Client: What stands out at this site on the pyridoxamine 5'-phosphate oxidase putative domain-containing protein from Desulfobacterales? I am starting from a nanobody.

Target: MAVIPDIALDILAEPKSVKMVGTVNNEGVPNVVIISTISVLTPEKIAFADICLGKTKANLKQNGKLTITVIGSEKKAYQIKCKFIHFDKKTPIFGLWHEPIYQKTMMRLKAVAIANVIEVTEAGLDL

Nanobody: DVQLQASGGGSVQAGGSLRLSCVASQNMSSFFWMGWYRQVPGSQRERVALIFIGGTSYAGSVEGRFTISRDNAKNSIYLQMNNLKPEDSAVYYCRAHFFGSYWGQGTQVTVSS

Structure prediction before any mutation:
């Protein structure tokens, strides 16, 4: 297991950081989407909202593989390799997210996707 | 906007104890996690202790000596610091995280030999 370093935690917390989730199906077809609800539950565990996940949800159910890329305001980027655990509807995490997500989107939260952090690498060079 | 007010710093001799407090202006149960960081002049802030839904995490240098806790009724988190060492001297900051991060003003802890 890996721990998200403080610099990556700070980038994830920036209001304008770009947060993408890469997944793959069992045939090897990749999918990448922007998911603005990505947040850190613990330094070893991340979560994001399931509101209308399509292929991302399907891919996670097949093999649980995902990578998060976060890009911050100072040309810093991190890749966070994760293993999907489950979609949560029953713990306090779901209740905590439900109202803020509805206020922001006018759509109801279906579940919270939860994943363990496996590896964190600095991504973006000064390009 | 979230406001965090840290207090409880001071001077103690090595081996002593202090308890830091951080009061949030919003209902604390709406944060994903909160915690304490510390900073020595000339260095970056370092993580000391975090409290999450369902758990806590500590820096190795403070494990077994420091305890983070929360009191939802008082909208506060605490850091109980026991067996303090001179290397624990720093400005301590509280942090709260809910889609974004918020920082309190620091409180000075000074541990003398």
């Amino acid at each position: 297991m890996a721990v998200i370093p403080d610099i990556a935690l700070d980038i994830l917390a920036e209001p304008k950081s770009v947060k993408m989730v890469g997944t793959v199906n069992n045939e090897g077809v990749p999918n990448v989407v922007i998911i603005s609800t990505i947040s850190v539950l613990t330094p070893e565990k991340i979560a994001f909202a399931d509101i209308c996940l399509g292929k991302t949800k399907a891919n996670l159910k097949q093999n649980g593989k995902l990578t998060i890329t976060v890009i911050g305001s100072e040309k810093k980027a991190y890749q966070i390799k994760c293993k999907f655990i489950h979609f949560d509807k029953k713990t306090p995490i779901f209740g905590l997210w439900h109202e803020p997500i509805y206020q922001k989107t006018m759509m109801r939260l279906k579940a919270v996707a939860i994943a363990n952090v496996i590896e964190v690498t600095e991504a973006g060079l000064d390009l | 906007d979230v406001q965090l007010q840290a207090s409880g710093g001071g001077s103690v001799q090595a081996g002593g104890s202090l308890r830091l407090s951080c009061v949030a202006s919003q209902n604390m149960s709406s944060f994903f996690w909160m915690g304490w960081y510390r900073q020595v002049p000339g260095s970056q802030r370092e993580r000391v202790a975090l409290i999450f839904i369902g758990g806590t995490s500590y820096a190795g240098s403070v494990e077994g000596r420091f305890t983070i806790s929360r009191d939802n009724a008082k909208n506060s988190i605490y850091l109980q610091m026991n067996n303090l060492k001179p290397e624990d001297s720093a400005v301590y900051y509280c942090r709260a995280h809910f889609f974004g991060s918020y920082w309190g003003q620091g409180t000075q802890v000074t541990v003398s030999s």

Consultant: A tryptophan, the target's Trp97, on a helix with Leu96 and Pro100. Nearby lie a strand running from Ser39 to Thr42 and a helix bearing Asp6 and Asp10. Numbering is sequential along each chain, with no antibody scheme. Every structure and outcome here is a model's prediction, untested by experiment.

Client: What does asparagine in place of the binder's Ser30, in CDR1, do?

Consultant: The modelled interaction is essentially unchanged. Serine only grazes the target's Leu96, and asparagine finds no lasting partner. The starting design remains the baseline.

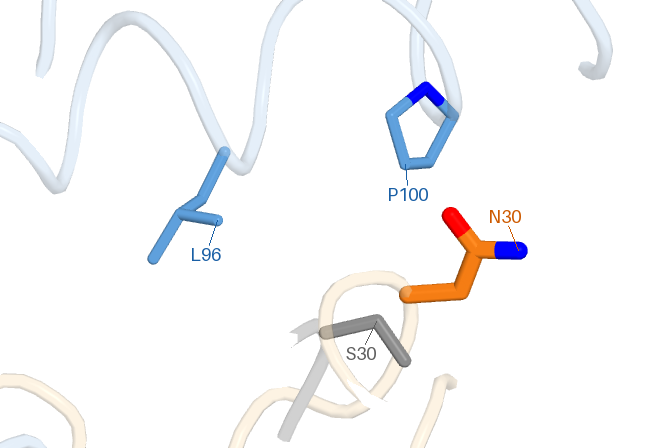
Asparagine in place of Ser30 near the target's Leu96 and Pro100, with the old side chain gray, the new one orange and target residues blue. Each close-up shows one of several predicted models, with close polar atoms joined by dashes; the description keeps to bonds found in a majority of the models.

Client: And arginine in place of Phe52 in CDR2, with aspartate in place of Ser101 in CDR3?

Consultant: That design is inferior by the score. Phe52 lies against the target's Leu41, Thr42 and Pro43, while Ser101 brushes its Ala13. The variant has no reliable placement, so its contacts are unknown. A charge may suit that uncharged patch poorly, but either substitution could be responsible.

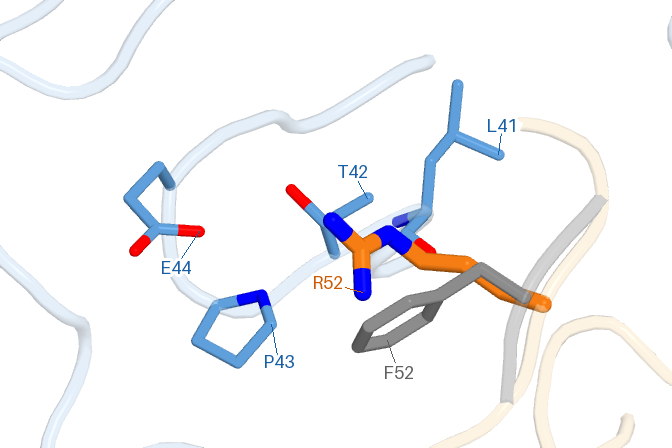
Arginine in place of Phe52, overlaid on the earlier pose beside the target's Leu41, Thr42 and Pro43.

Client: What about alanine in place of Leu50 in CDR2 and leucine in place of Phe99 in CDR3?

Consultant: They leave the score about level. Neither residue at 50 holds a contact. Phe99 rests on the target's Thr37 and Trp97, whereas leucine just reaches its Pro100. The lost packing costs surprisingly little, and the contacts do not say why.

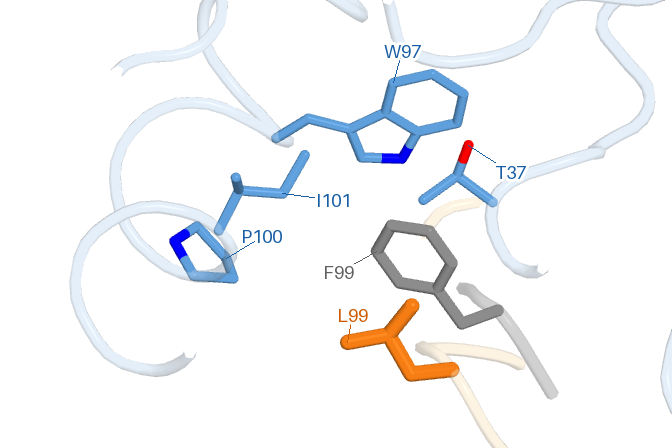
Leucine in place of Phe99, with the target's Thr37, Trp97 and Pro100.

Client: Tyrosine in place of Phe52, plus arginine in place of Gly100 in CDR3?

Consultant: The modelled interaction holds steady. Tyrosine keeps the ring's contacts and adds the target's Val40, so there seems to be room for a hydroxyl. Arginine, like glycine, does not engage the target.

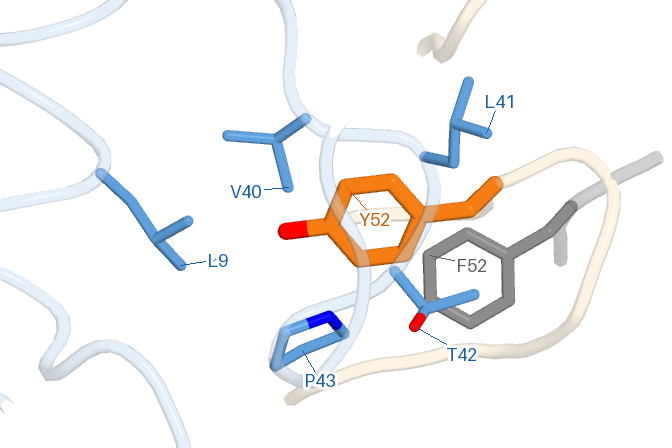
Tyrosine in place of Phe52, with the target's Val40 through Pro43.

Client: Proline in place of Ser30 and valine in place of Phe32, both in CDR1?

Consultant: By the score, the design is comparable. Proline skims the target's Leu96 and Trp97. Valine preserves Phe32's packing against the target's Ser39 and Trp97 and adds Leu41, so a smaller nonpolar side chain apparently serves in this design.

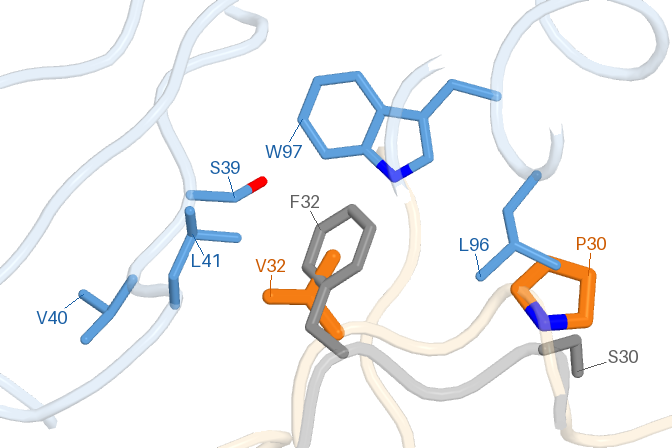
Valine in place of Phe32 and proline in place of Ser30, near the target's Ser39, Leu96 and Trp97.

Client: How about valine in place of Phe52 with tyrosine in place of Phe99?

Consultant: The modelled interaction gets weaker. Both phenylalanines pack against the target in the baseline, but the variant cannot be positioned with confidence. Valine may cover too little of the strand, or the hydroxyl may be unwelcome near the target's Trp97.

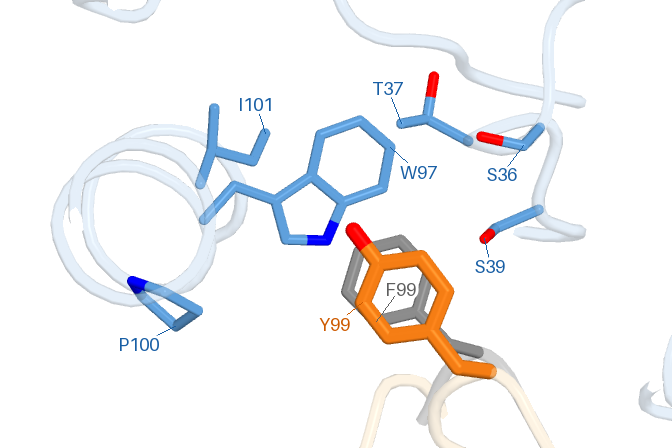
Tyrosine in place of Phe99, with the target's Thr37 and Trp97.

Client: Asparagine in place of Ser29 in CDR1, and leucine in place of Gly54 in CDR2?

Consultant: The modelled interaction gets stronger, and this becomes the baseline. The binder shifts, and Asn29 settles against the target's Leu96, which serine only brushed. Gly54 had no stable contact, but leucine packs against the target's Leu41 and forms a backbone-to-backbone hydrogen bond with it. Pairing with a strand while covering a nonpolar side chain is a plausible gain, though the substitutions share the credit.

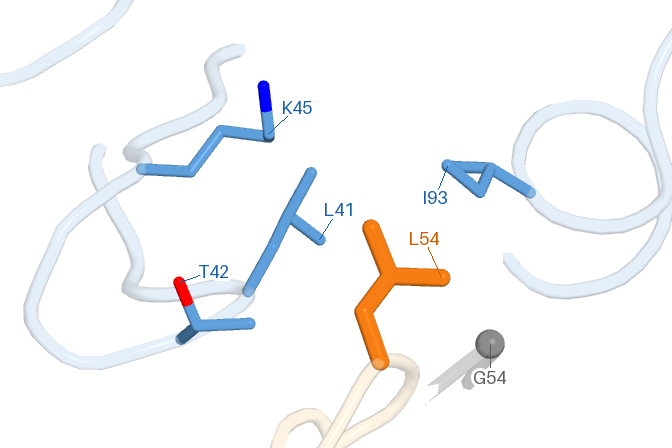
Leucine in place of Gly54, with the target's Leu41, Thr42 and Lys45.

Client: Serine in place of Phe98, in CDR3?

Consultant: This design is superior by the score and takes over as baseline. Phe98 rested on the target's Pro100. Serine makes no lasting contact, but the binder's Phe32 now meets that proline. Removing one ring may let another seat better.

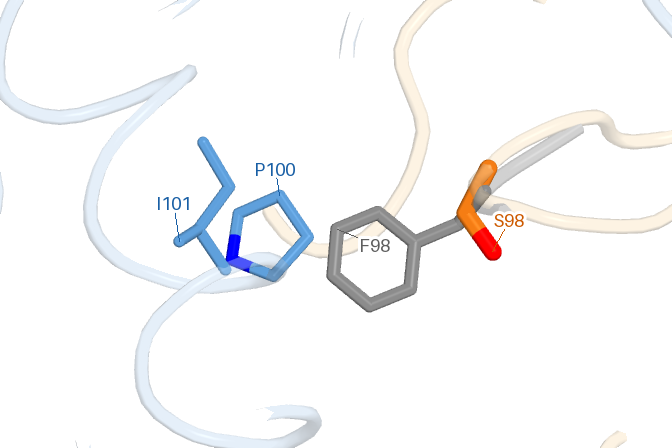
Serine in place of Phe98, near the target's Pro100 and Ile101.

Client: Alanine in place of Met34, in CDR1?

Consultant: The score hardly moves. Neither side chain engages the target, and the baseline keeps methionine.

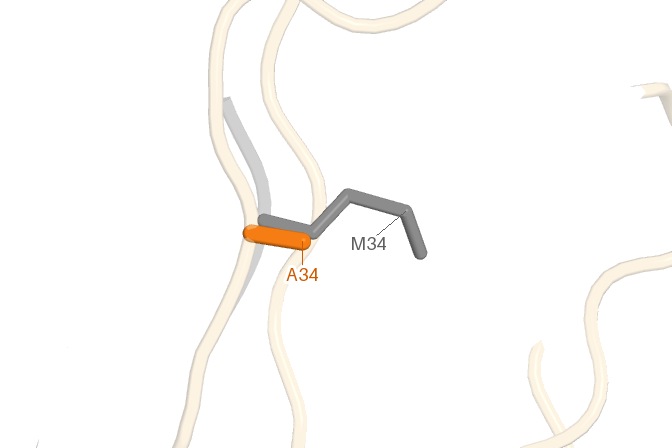
Alanine in place of Met34, with no target residue close enough to draw.

Client: Tyrosine in place of Phe32?

Consultant: The modelled interaction gets much weaker. The ring stays on the target's Ser39 and Trp97 but trades Pro100 for Leu96, and the pose shifts. The binder's Trp33 and Arg47 gain hydrogen bonds to the target backbone, yet its Phe52 loses Val40 and its Ile53 loses Leu41 and Leu96. The hydroxyl probably fits poorly in this largely nonpolar spot, displacing CDR2.

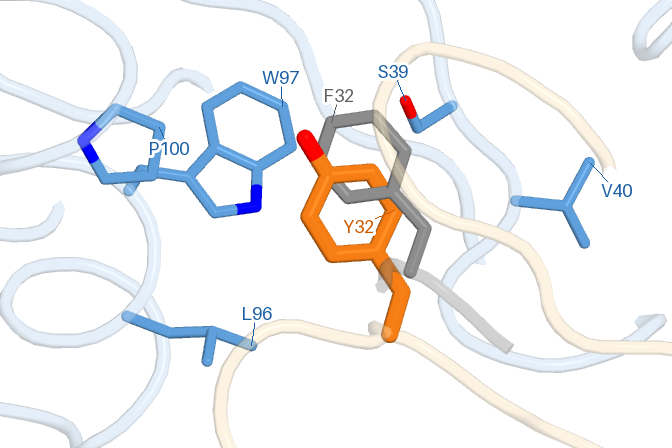
Tyrosine in place of Phe32, among the target's Ser39, Leu96, Trp97 and Pro100.

Client: Phenylalanine in place of Gly100?

Consultant: It is far inferior by the score. Glycine lightly touches the target's Ala13 and Pro15. The ring packs against Pro15, but the binder's Phe32 loses the target's Pro100 and its Phe99 loses Lys104. Bulk here may disturb CDR3 in the current pose; arginine was tolerated before the shift, when it stayed off the target.

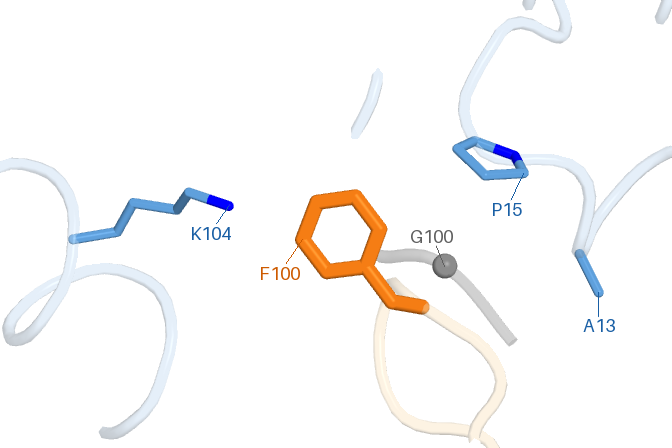
Phenylalanine in place of Gly100, near the target's Ala13 and Pro15.

Client: Tryptophan in place of Phe52 and leucine in place of Ile53, both in CDR2?

Consultant: Together they make the modelled interaction much weaker. The binder moves, and tryptophan keeps the target's Thr42 and Pro43 but loses Val40 and Leu41. Ile53 spanned the target's Leu41, Leu96 and Trp97, whereas leucine merely grazes Pro92. The binder's Leu54 also loses its hydrogen bond and packing with Leu41. New contacts from CDR1 and CDR3 do not compensate, suggesting that shape along the strand matters more than hydrophobic bulk.

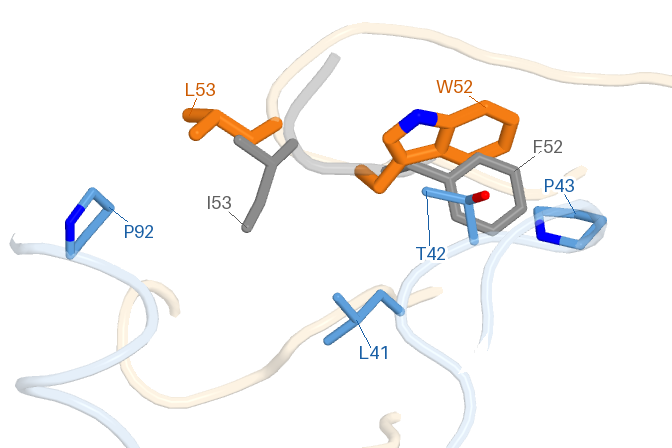
Tryptophan in place of Phe52 and leucine in place of Ile53, with the old binder overlaid on the new pose near the target's Leu41, Pro43 and Pro92.

Client: Threonine in place of Asn29, with glycine in place of Ser101?

Consultant: The result is inferior by the score. Threonine barely reaches the target's Leu96, where asparagine packed, and glycine only skims its Ala13 and Pro15. The binder's Trp33 gains Ala13, while its Leu54 loses Ile93. Looser packing or a more flexible CDR3 could be the cause.

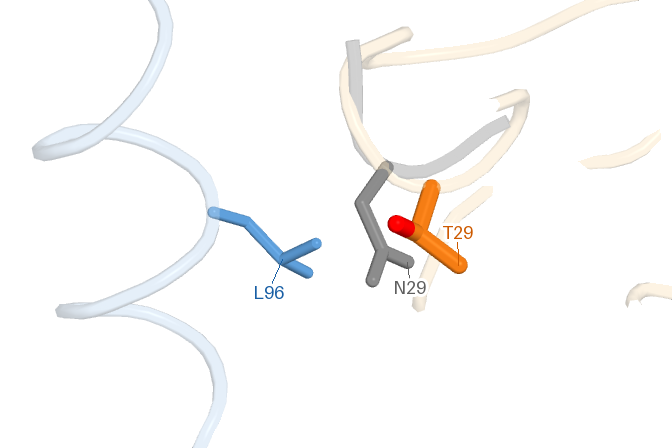
Threonine in place of Asn29, beside the target's Leu96.

Client: Methionine in place of Ser30 and valine in place of Gly100?

Consultant: The modelled interaction weakens. Methionine, like serine, stays peripheral, brushing the target's Pro100 and also Gln103. Valine packs against the target's Pro15, and the binder's Ile53 loses Trp97. This echoes phenylalanine at 100, though methionine may contribute.

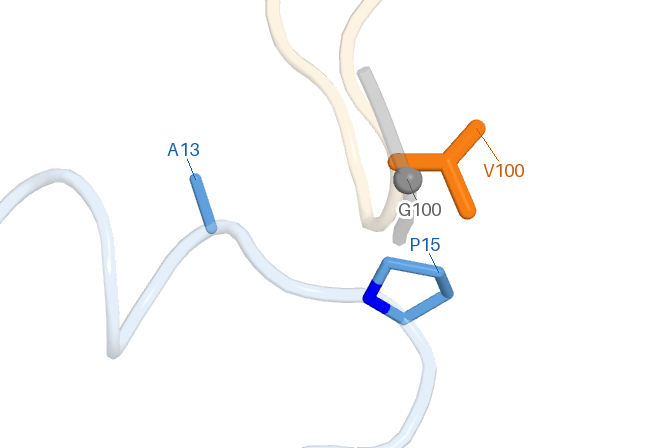
Valine in place of Gly100, near the target's Ala13 and Pro15.

Client: Histidine in place of both Leu50 and Phe99?

Consultant: By the score, that is greatly inferior. Position 50 only grazes the target's Leu9, and now Asp6. Phe99 packed against the target's Thr37, Ile101 and Lys104, but histidine just brushes Pro100, and the binder's Leu54 loses Ile93. Leucine at 99 lost packing harmlessly in the earlier pose, so polarity at either position may be the problem.

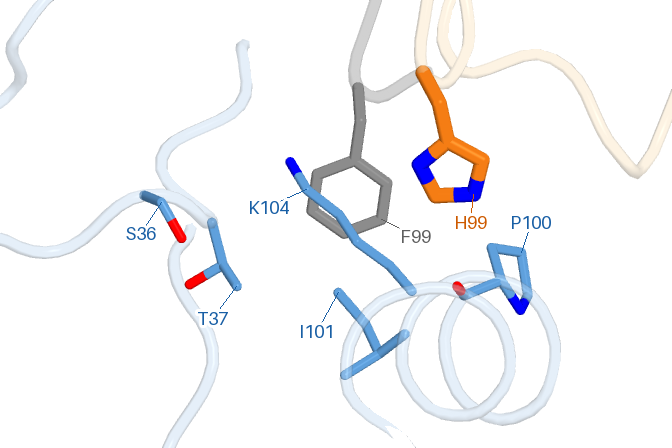
Histidine in place of Phe99, with the target's Thr37, Pro100, Ile101 and Lys104.

Client: Alanine in place of Met34 again, now with isoleucine in place of Thr56 in CDR2?

Consultant: The modelled interaction gets stronger, giving a new baseline. Neither position contacts the target steadily, before or after. Elsewhere the binder's Phe32 trades the target's Pro100 for Leu96, its Phe99 trades Lys104 for Trp97, its Trp33 gains Ala13 and its Leu54 loses Ile93. Alanine alone was neutral, which points to isoleucine or the combination, presumably acting indirectly.

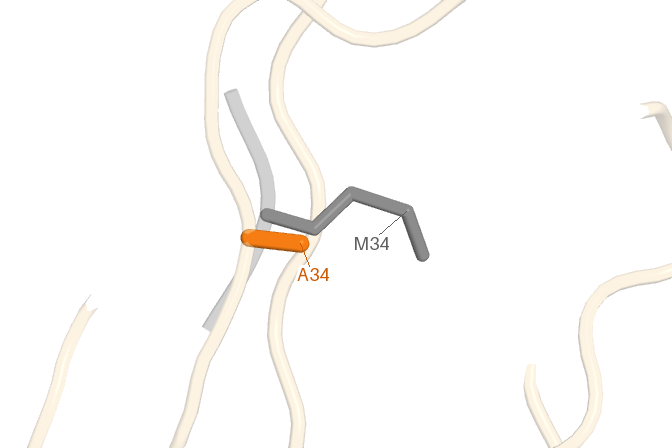
Alanine in place of Met34, with no target residue near enough to show.

Client: Serine in place of both Phe32 and Phe99?

Consultant: The design is far inferior by the score. In the baseline both rings meet the target's Trp97, with Phe32 also on Ser39 and Leu96, and Phe99 on Thr37, Pro100 and Ile101. With serines, no dependable pose emerges, probably because small polar side chains cannot cover that hydrophobic surface.

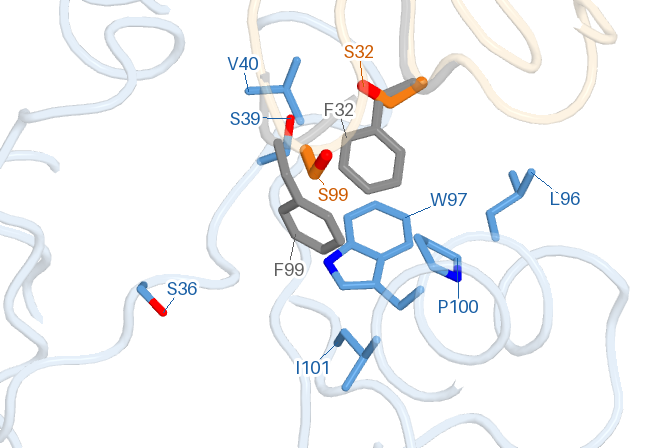
Serine in place of Phe32 and Phe99, overlaid on the earlier pose around the target's Trp97, Pro100 and Ile101.

Client: Which design is best overall?

Consultant: The one carrying Asn29, Ala34, Leu54, Ile56 and Ser98. It is far superior to the start by the score, with a confidently predicted interface.

Its sequence: DVQLQASGGGSVQAGGSLRLSCVASQNMNSFFWAGWYRQVPGSQRERVALIFILGISYAGSVEGRFTISRDNAKNSIYLQMNNLKPEDSAVYYCRAHSFGSYWGQGTQVTVSS

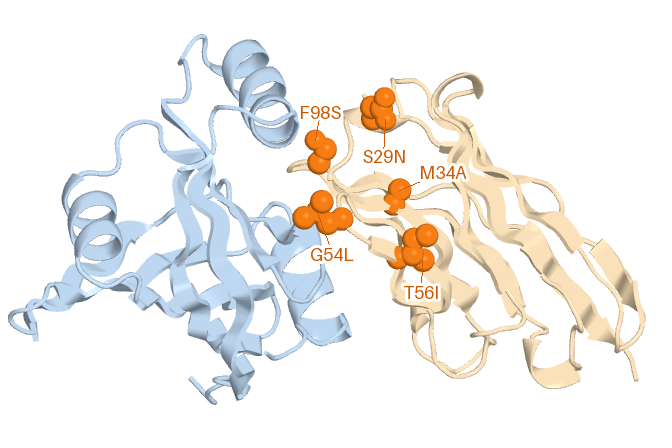
The whole final complex, with the target pale blue, the binder pale orange and side chains that differ from the start as orange spheres.

Client: So what does this target want from a binder?

Consultant: The predictions favor nonpolar side chains around the target's Trp97, supplied by the binder's Phe32, Ile53 and Phe99. Along the target's strand, they favor a phenylalanine-sized ring at binder position 52, with Ile53 and Leu54 packing against the target's Leu41 and hydrogen-bonding to its backbone. The best design also matches the target's Asp6 with Arg47, and Asp10 with Arg95 and Tyr37, while its Trp33 covers Leu9 and Ala13; those binder positions were never varied.

On the binder, the predictions favor serine over phenylalanine at 98 and glycine at 100, and they disfavor tyrosine at 32. From paired substitutions only, they also caution against polar residues at 99 and against arginine, valine or tryptophan at 52. Above all, they disfavor extra bulk that pulls CDR2 away from the target's Leu41.